# Fitting an antibody to the strands and loops of a phosphatase

The site considered here, on the 14 kDa phosphohistidine phosphatase, posed a problem of mixed chemistry. Its strands set charged side chains beside nonpolar ones, while the nearby loops offered tyrosine rings and exposed backbone. A binder had to cover both surfaces and make up for the water it displaced from their polar groups.

The target sequence was: MSALESVAEVQIDPDGVFKYILLSVTAGKSEQHRVIVRGTKSAEYHNHIFEKVNPEIQALGLECKCLGGGKIEHNSKDKKIRIFGESTGYGKADHSVAAEKLKKAYSDYEVTWSDDKK

The starting antibody Fv was: VH: EVQLVQSGAEVKKPGESLKISCKGSGYSITKDDVGWVRQMPGKGLEWMGDIFILVSLKTYSEKFKVQVTISADKSISTAYLQWSSLKASDTAMYYCAREMDSSGPFGNGQYAYWGQGTLVTVSS VL: DIVMTQTPLSLSVTPGQPASISCRSSQSVVDDNGINLLHWYLQKPGQSPQLLIYKASNRASGVPDRFSGSGSGTDFTLKISRVEAEDVGVYYCSQSLFGLPTFGQGTKVEIK

Predicted starting complex, target first:
Amino acid sequence: MSALESVAEVQIDPDGVFKYILLSVTAGKSEQHRVIVRGTKSAEYHNHIFEKVNPEIQALGLECKCLGGGKIEHNSKDKKIRIFGESTGYGKADHSVAAEKLKKAYSDYEVTWSDDKK
Amino acid sequence: EVQLVQSGAEVKKPGESLKISCKGSGYSITKDDVGWVRQMPGKGLEWMGDIFILVSLKTYSEKFKVQVTISADKSISTAYLQWSSLKASDTAMYYCAREMDSSGPFGNGQYAYWGQGTLVTVSS
Amino acid sequence: DIVMTQTPLSLSVTPGQPASISCRSSQSVVDDNGINLLHWYLQKPGQSPQLLIYKASNRASGVPDRFSGSGSGTDFTLKISRVEAEDVGVYYCSQSLFGLPTFGQGTKVEIK
Repeated sequence: MSALESVAEVQIDPDGVFKYILLSVTAGKSEQHRVIVRGTKSAEYHNHIFEKVNPEIQALGLECKCLGGGKIEHNSKDKKIRIFGESTGYGKADHSVAAEKLKKAYSDYEVTWSDDKK
Repeated sequence: EVQLVQSGAEVKKPGESLKISCKGSGYSITKDDVGWVRQMPGKGLEWMGDIFILVSLKTYSEKFKVQVTISADKSISTAYLQWSSLKASDTAMYYCAREMDSSGPFGNGQYAYWGQGTLVTVSS
Repeated sequence: DIVMTQTPLSLSVTPGQPASISCRSSQSVVDDNGINLLHWYLQKPGQSPQLLIYKASNRASGVPDRFSGSGSGTDFTLKISRVEAEDVGVYYCSQSLFGLPTFGQGTKVEIK
């Protein structure tokens, strides 16, 4: 298993409304890549997520680049995830990409997304 | 040193299609954000949109999203700007530009490297 | 769209004298990290634009120290401490908040 394959596609906090970012992760000069989702309640701003994730990726000998941000509403009681919003610094993530990955990880959930800010 | 090379000047008629290109000189721009900027004759700069080539992630200015298509061919590390039907009002200089290397989390919108420009003239 | 307004639109300067260009945005261009996403470009006659200042006050590589940027939020200034003949051209400010850049209308600087 390569270092790139060992990176989890999705890591998000349980229940709540919180910021998320999409990242592209690559190995050196390779054009092989993975797109990953990271979100946490502890982030006051989207850059905070990147600052936490980037050193972890670099420790594996990999590079990452933020592809945009937004918010996730995670409701484990109702088994619903809603993806929306944007980052002032990074811009809006492609929420359909995030939704695809979250649907795979949370296969018993209803996962929806919107380009709206709310 | 980074240098962006654009395709040559074009003289076209209204209604014709056109695709212009941008690539790095002697290096790959596949992991870069490449933006497109229009400058109409005697006018200022207008951002049209950008593409992160590696994953074909595009963002358009609202003004231009129905007027042009931004695309890339990752296999030859080339970005494109395309019109399906040119208008006389599309007469302008078109630049591609690349952001500074991201140091840290943000590399947005500070275009440090610019192509030489592609002059597009549309007249009947 | 965030509208960027430059003043003056044209500036004629005696060589060796200072010049100052103002840029105002229709809303704050500060991102959620407190960073001013405001940049300055120079387009010399017949040339492509070149980056002068990024993130309000940082000089790009190779830019002389007579160029400085300042300001925050909605009001920004580019200063040239002593204008030289090579500084002639059109200066643009640009914001990049939300990853949706817009440019000011430009300020033409000439030597008189």

All structures and outcomes below were computed, and none was confirmed by experiment. Each mutant was made from, and compared with, the best design so far, called the working design. Antibody residues are labelled heavy or light and numbered sequentially along each chain; all other residues belong to the target.

## Light CDR1 and heavy CDR3

The first mutation was light N33->D, at an asparagine that rested against target Y45 and N47. This mutant was predicted to bind about as well as the start and was not kept. The aspartate retained both contacts and added hydrogen bonds to the backbone of H46 and N47, whose value may have been offset by the cost of stripping water from a charge.

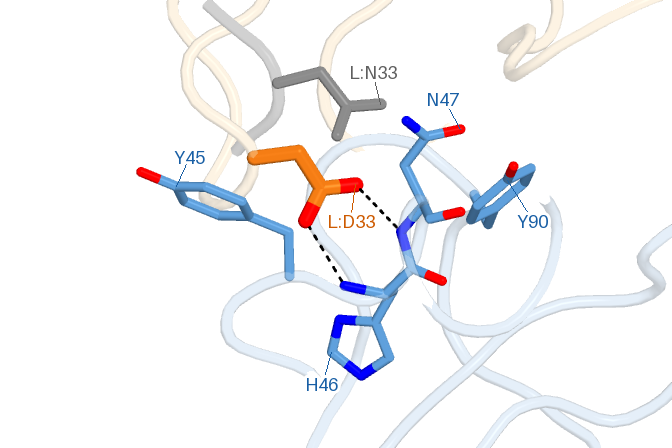
Light N33->D near target Y45, H46 and N47, with the old side chain gray, the new one orange and target residues blue. Only one of the repeated predictions is pictured each time, with dashes for its possible hydrogen bonds; the text follows the consensus of the predictions, so the two can differ.

Heavy F106->Y came with heavy N108->R. The phenylalanine lay against target N47, G89 and Y90, and the asparagine grazed the last two. Predicted binding improved greatly, and both mutations entered the working design. The new residues met the same partners, while light F98 gained S87 and two contacts elsewhere disappeared. These small shifts neither explained the gain nor showed which mutation supplied it.

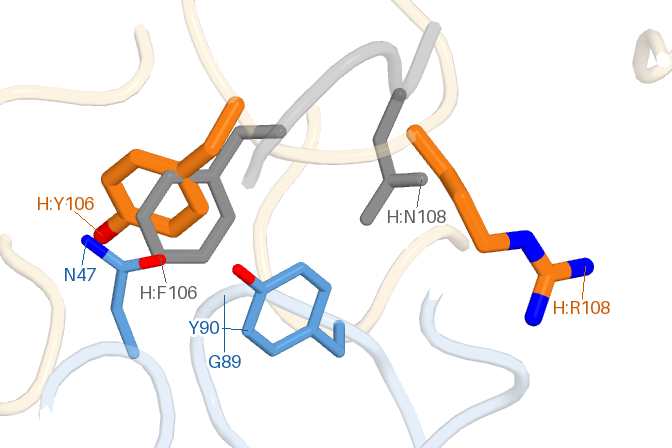
Heavy F106->Y and heavy N108->R beside target N47, G89 and Y90.

Light D31->N removed the charge from a residue touching target T88. The mutant was modelled as a looser binder than the working design. The asparagine still touched T88, but neighbouring light D32 lost both hydrogen bonds to H46, which suggested an indirect cost through the positioning of the loop.

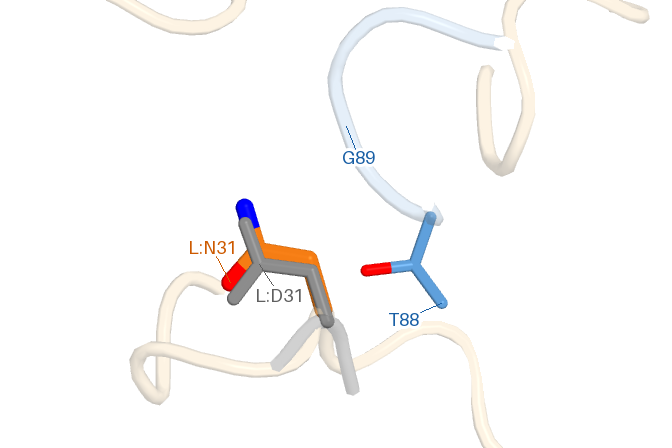
Light D31->N beside target T88 and G89.

Heavy K31->R was paired with heavy Y106->P. The lysine touched target T26, bonded to the G28 backbone and formed a salt bridge with E63; the tyrosine covered N47, G89 and Y90. In the prediction, this pair fell far short of the working design. Arginine preserved the lysine's contacts and added hydrogen bonds, whereas proline reached only G89. Loss of the aromatic ring was therefore the likelier cause, although it was not isolated.

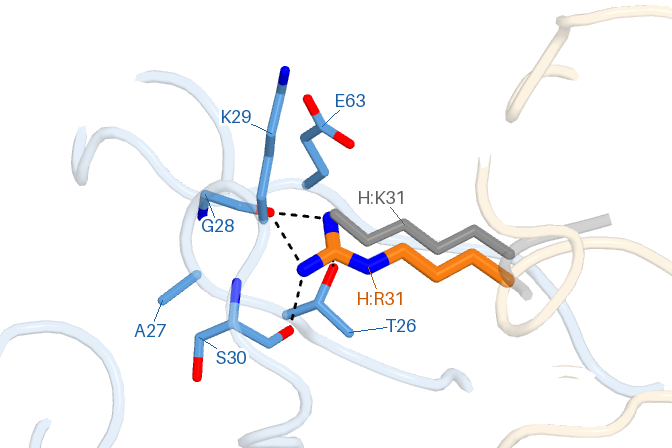
Heavy K31->R among target T26, G28, S30 and E63.

## The strand surface and the loops beside it

The next mutant combined heavy F52->Q with light D32->N. The phenylalanine lay across target S24, K65 and L67, while the aspartate touched Y45 and hydrogen-bonded to H46 and T88. It was predicted to bind far worse. Glutamine retained only L67, and asparagine stayed near Y45 and T88 but lost the bonds to H46. Either the reduced strand coverage or the missing carboxylate could have been responsible.

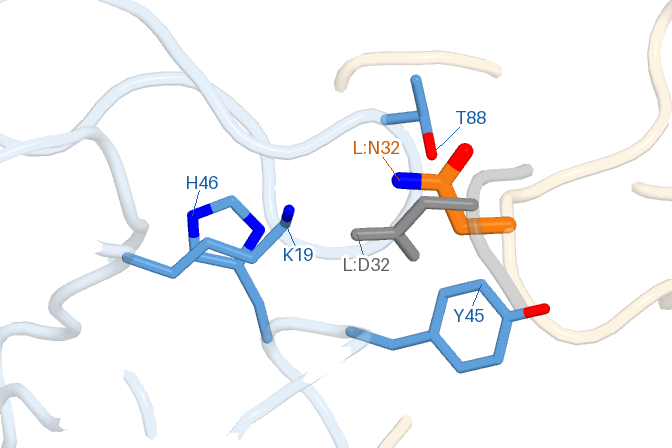
Light D32->N near target Y45, H46 and T88.

Heavy D33->F replaced an aspartate that formed a salt bridge with target K65. Computed binding improved, and the mutation was carried forward. The ring settled against K65 and L67, and heavy P105 gained contact with Y90. An exposed salt bridge often yields little because water already satisfies both charges, so covering the leucine and the lysine's hydrocarbon stem was plausibly worth more.

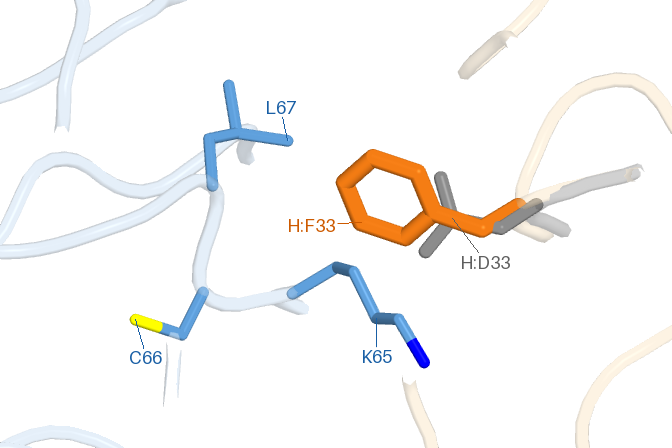
Heavy D33->F beside target K65, C66 and L67.

Heavy Y106->D and light F98->Y altered two aromatic residues. The first covered target N47, G89 and Y90; the second lay along E86, S87 and T88, sharing a backbone hydrogen bond with T88. The mutant was expected to bind more loosely than the working design. Light Y98 reproduced the old contacts, but heavy D106 found no stable partner, pointing again to the heavy-chain ring as the probable loss.

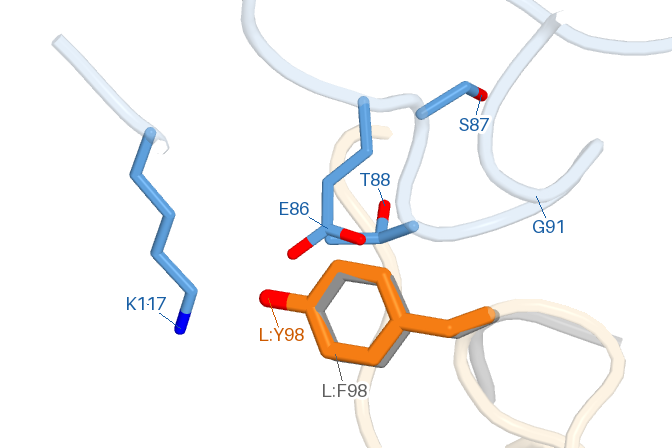
Light F98->Y along target E86, S87 and T88.

Heavy L57->W came with light D32->W. The leucine touched target L67, and the aspartate engaged Y45, H46 and T88. The pair underperformed the working design by a wide predicted margin. Heavy W57 spread over L22, L67, A93, D94 and V97, but light W32 made no bonds to H46, and heavy Y106 lost N47. The added surface apparently could not compensate for the disturbed polar contacts, though either tryptophan might have fitted poorly.

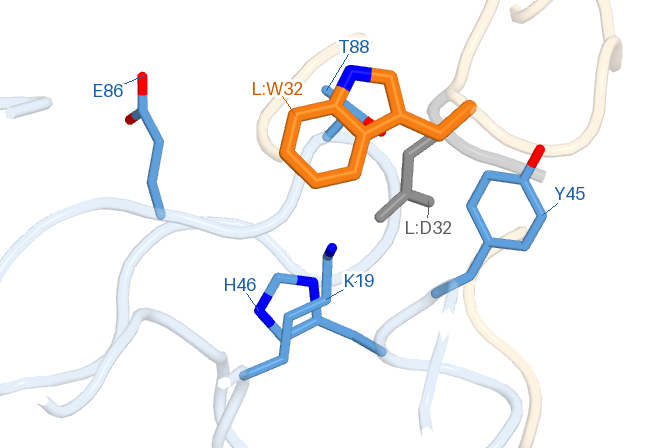
Light D32->W among target K19, Y45, H46 and T88.

## Around target T88 and Y90

Heavy R108->M and light L97->W changed an arginine bonded to the backbone of target Y90 and a leucine resting on T88. This mutant was predicted to bind much worse. Methionine touched Y90 without the hydrogen bond, although heavy P105 gained one to that residue, and tryptophan reached only T88. Losing the arginine or crowding the loop may have hurt, but the contacts did not settle the matter.

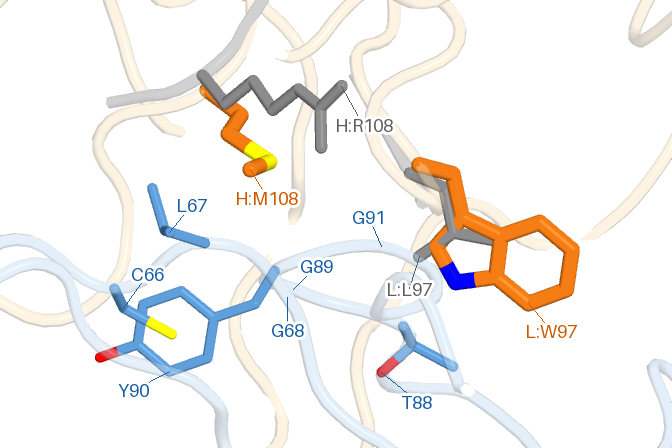
Heavy R108->M and light L97->W near target T88, G89 and Y90.

Light L37->I moved the branch point of a side chain that only brushed target T88 and G89. Modelled binding worsened. Isoleucine had no persistent contact with the target. So faint a contact hardly explained the result, and the leucine may also have supported the surrounding antibody loops.

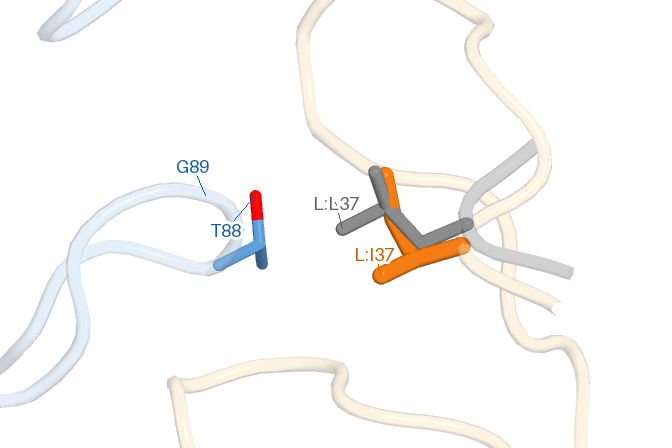
Light L37->I near target T88 and G89.

Light D32->L changed only the aspartate that touched target Y45 and bonded to H46 and T88. The prediction was for looser binding than the working design. Leucine kept just the Y45 contact, and the losses spread: heavy Y106 left N47, heavy R108 lost its bond to Y90, and light D31 left T88. The aspartate's hydrogen bonds thus seemed to help seat both chains.

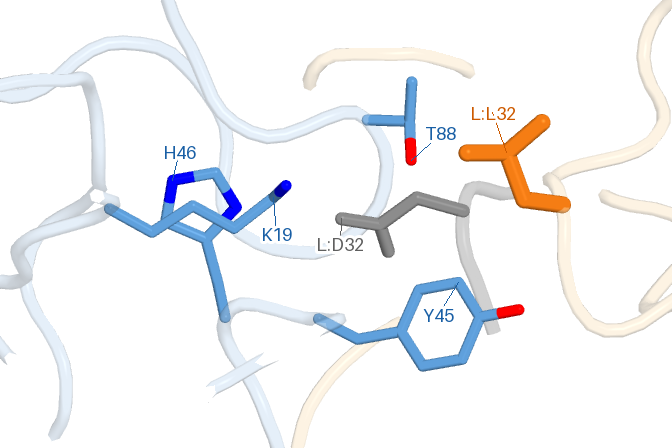
Light D32->L beside target Y45, H46 and T88.

## Heavy CDR2 on the strands

Heavy F52->D and heavy L54->K put charges where a ring had covered target S24, K65 and L67 and a leucine had met E31 and H33. In predicted binding, the mutant trailed the working design badly. Aspartate formed a salt bridge with K65 and still touched L67, while lysine reached T26, H33 and the S30 backbone. Heavy K31, however, lost contacts with T26 and G28. The new polar pairings were probably a poor exchange for nonpolar coverage.

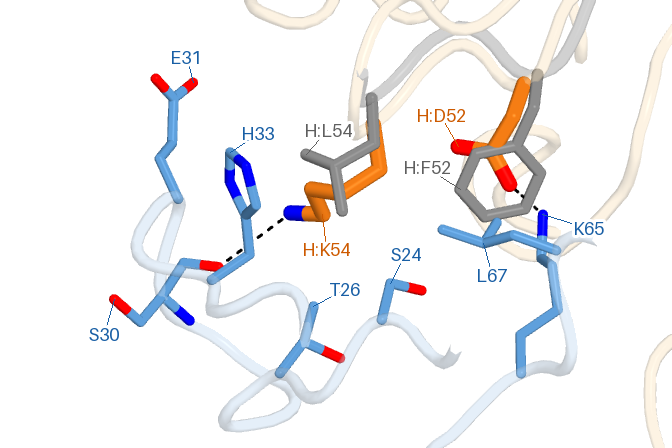
Heavy F52->D and heavy L54->K among target S24, T26, H33, K65 and L67.

Heavy L57->Q was combined with light D31->A, at residues touching target L67 and T88, respectively. The mutant was predicted to bind better and became the working design. Glutamine hydrogen-bonded to the L67 backbone, and alanine kept the T88 contact. Heavy V55 gained L67 and heavy Y106 bonded to the N47 backbone, although a few contacts lapsed, including one bond from light D32 to T88. The new backbone bonds may have helped, but neither mutation could be credited alone.

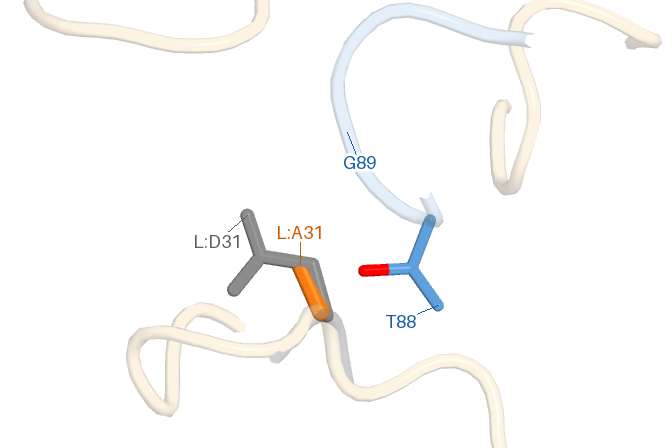
Light D31->A beside target T88 and G89.

## The CDR3 loops and light CDR1

Light D32->S came with light G99->Y. The aspartate held target Y45, H46 and T88, and the glycine lay just within reach of G91. Predicted binding worsened sharply. Serine kept Y45 and T88 but lost H46, the new tyrosine leaned on G91, and heavy Y106 lost Y90 and its bond to N47. Serine may have been too short, or the added ring may have displaced the heavy loop.

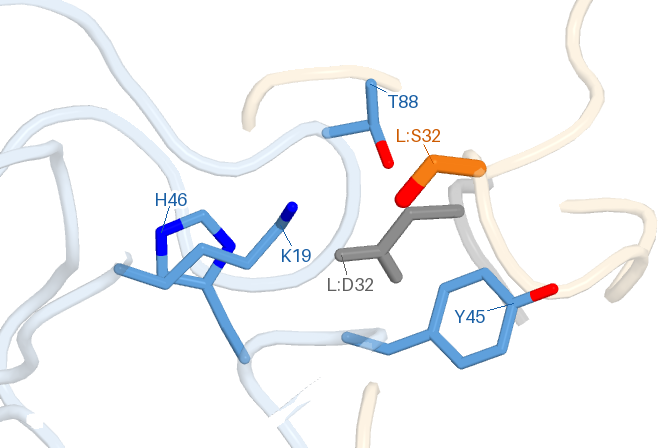
Light D32->S near target Y45, H46 and T88.

Light N33->S and light F98->I shrank residues that touched target Y45 and the stretch from E86 to T88, respectively. The mutant was computed to bind less tightly than the working design. Serine retained Y45. Isoleucine kept E86 and the backbone bond to T88 and reached G91, but no longer lay against S87 and T88, while heavy Y106 lost Y90. A flat ring probably suited this loop better, though serine may have contributed.

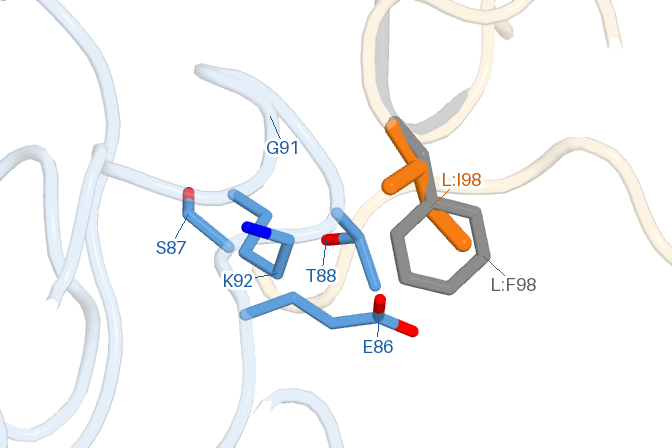
Light F98->I along target E86, S87, T88 and G91.

Heavy P105->T was paired with light A31->G, where proline touched target N47 and alanine touched T88. The pair roughly matched the working design in the prediction and was not adopted. Threonine made no lasting contact, and glycine only skimmed T88. Heavy E99 lost a salt bridge with K65, while heavy S103 gained F50 and K65. Either the lost contacts mattered little or the new ones balanced them.

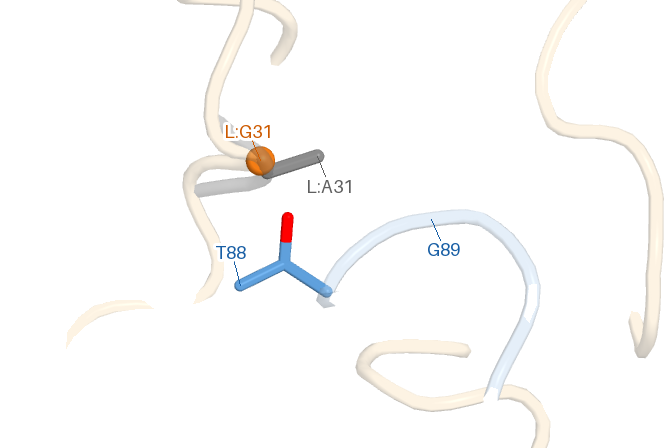
Light A31->G beside target T88 and G89.

Heavy Y106->R came with light G99->T. The tyrosine covered target N47, G89 and Y90 and bonded to the backbone of H46 and N47; the glycine grazed G91. This mutant was predicted to bind worse. Arginine lost Y90 and both hydrogen bonds, and light D32 lost one bond to H46. Threonine reached Y90 and G91, but apparently did not replace what the tyrosine had provided.

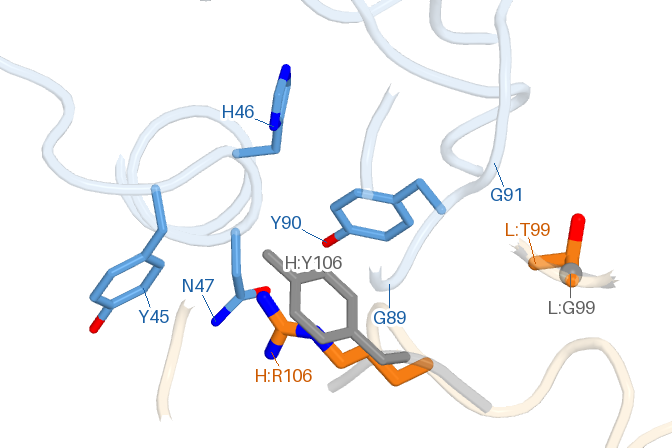
Heavy Y106->R and light G99->T among target H46, N47, G89, Y90 and G91.

## The whole interface

The best design carried heavy D33->F, heavy L57->Q, heavy F106->Y, heavy N108->R and light D31->A. It was predicted to bind far better than the start, and its interface was modelled with confidence.

Its sequence was: VH: EVQLVQSGAEVKKPGESLKISCKGSGYSITKDFVGWVRQMPGKGLEWMGDIFILVSQKTYSEKFKVQVTISADKSISTAYLQWSSLKASDTAMYYCAREMDSSGPYGRGQYAYWGQGTLVTVSS VL: DIVMTQTPLSLSVTPGQPASISCRSSQSVVADNGINLLHWYLQKPGQSPQLLIYKASNRASGVPDRFSGSGSGTDFTLKISRVEAEDVGVYYCSQSLFGLPTFGQGTKVEIK

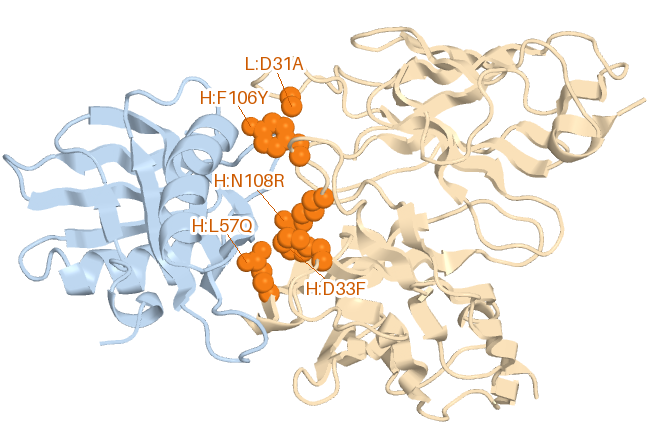
The final complex, with the target pale blue, the binder pale orange and side chains that differ from the start as orange spheres.

On the target's strands, the predictions favored aromatic rings at heavy 33 and heavy 52 over the L67 patch, with nonpolar heavy L54 and heavy V55 nearby. Polar contacts bordered this patch, from heavy K31 to E63 and from heavy Q57 to the L67 backbone. Of these preferences, only phenylalanine at heavy 33 was tested alone.

On the target's loops, they favored aspartate at light 32 for bonding to H46, tyrosine at heavy 106 for spanning N47 and Y90, and arginine at heavy 108 for reaching the Y90 backbone. A ring at light 98, leucine at light 37 and a small residue at light 31 completed the pattern, although much of this evidence came from paired mutations.

The changes to avoid, by these predictions, were replacing light D32, removing the rings at heavy 52 or heavy 106, and probably adding bulk at light 97 or light 99. Extra contacts elsewhere did not rescue any mutant that gave up that aspartate or either of those rings.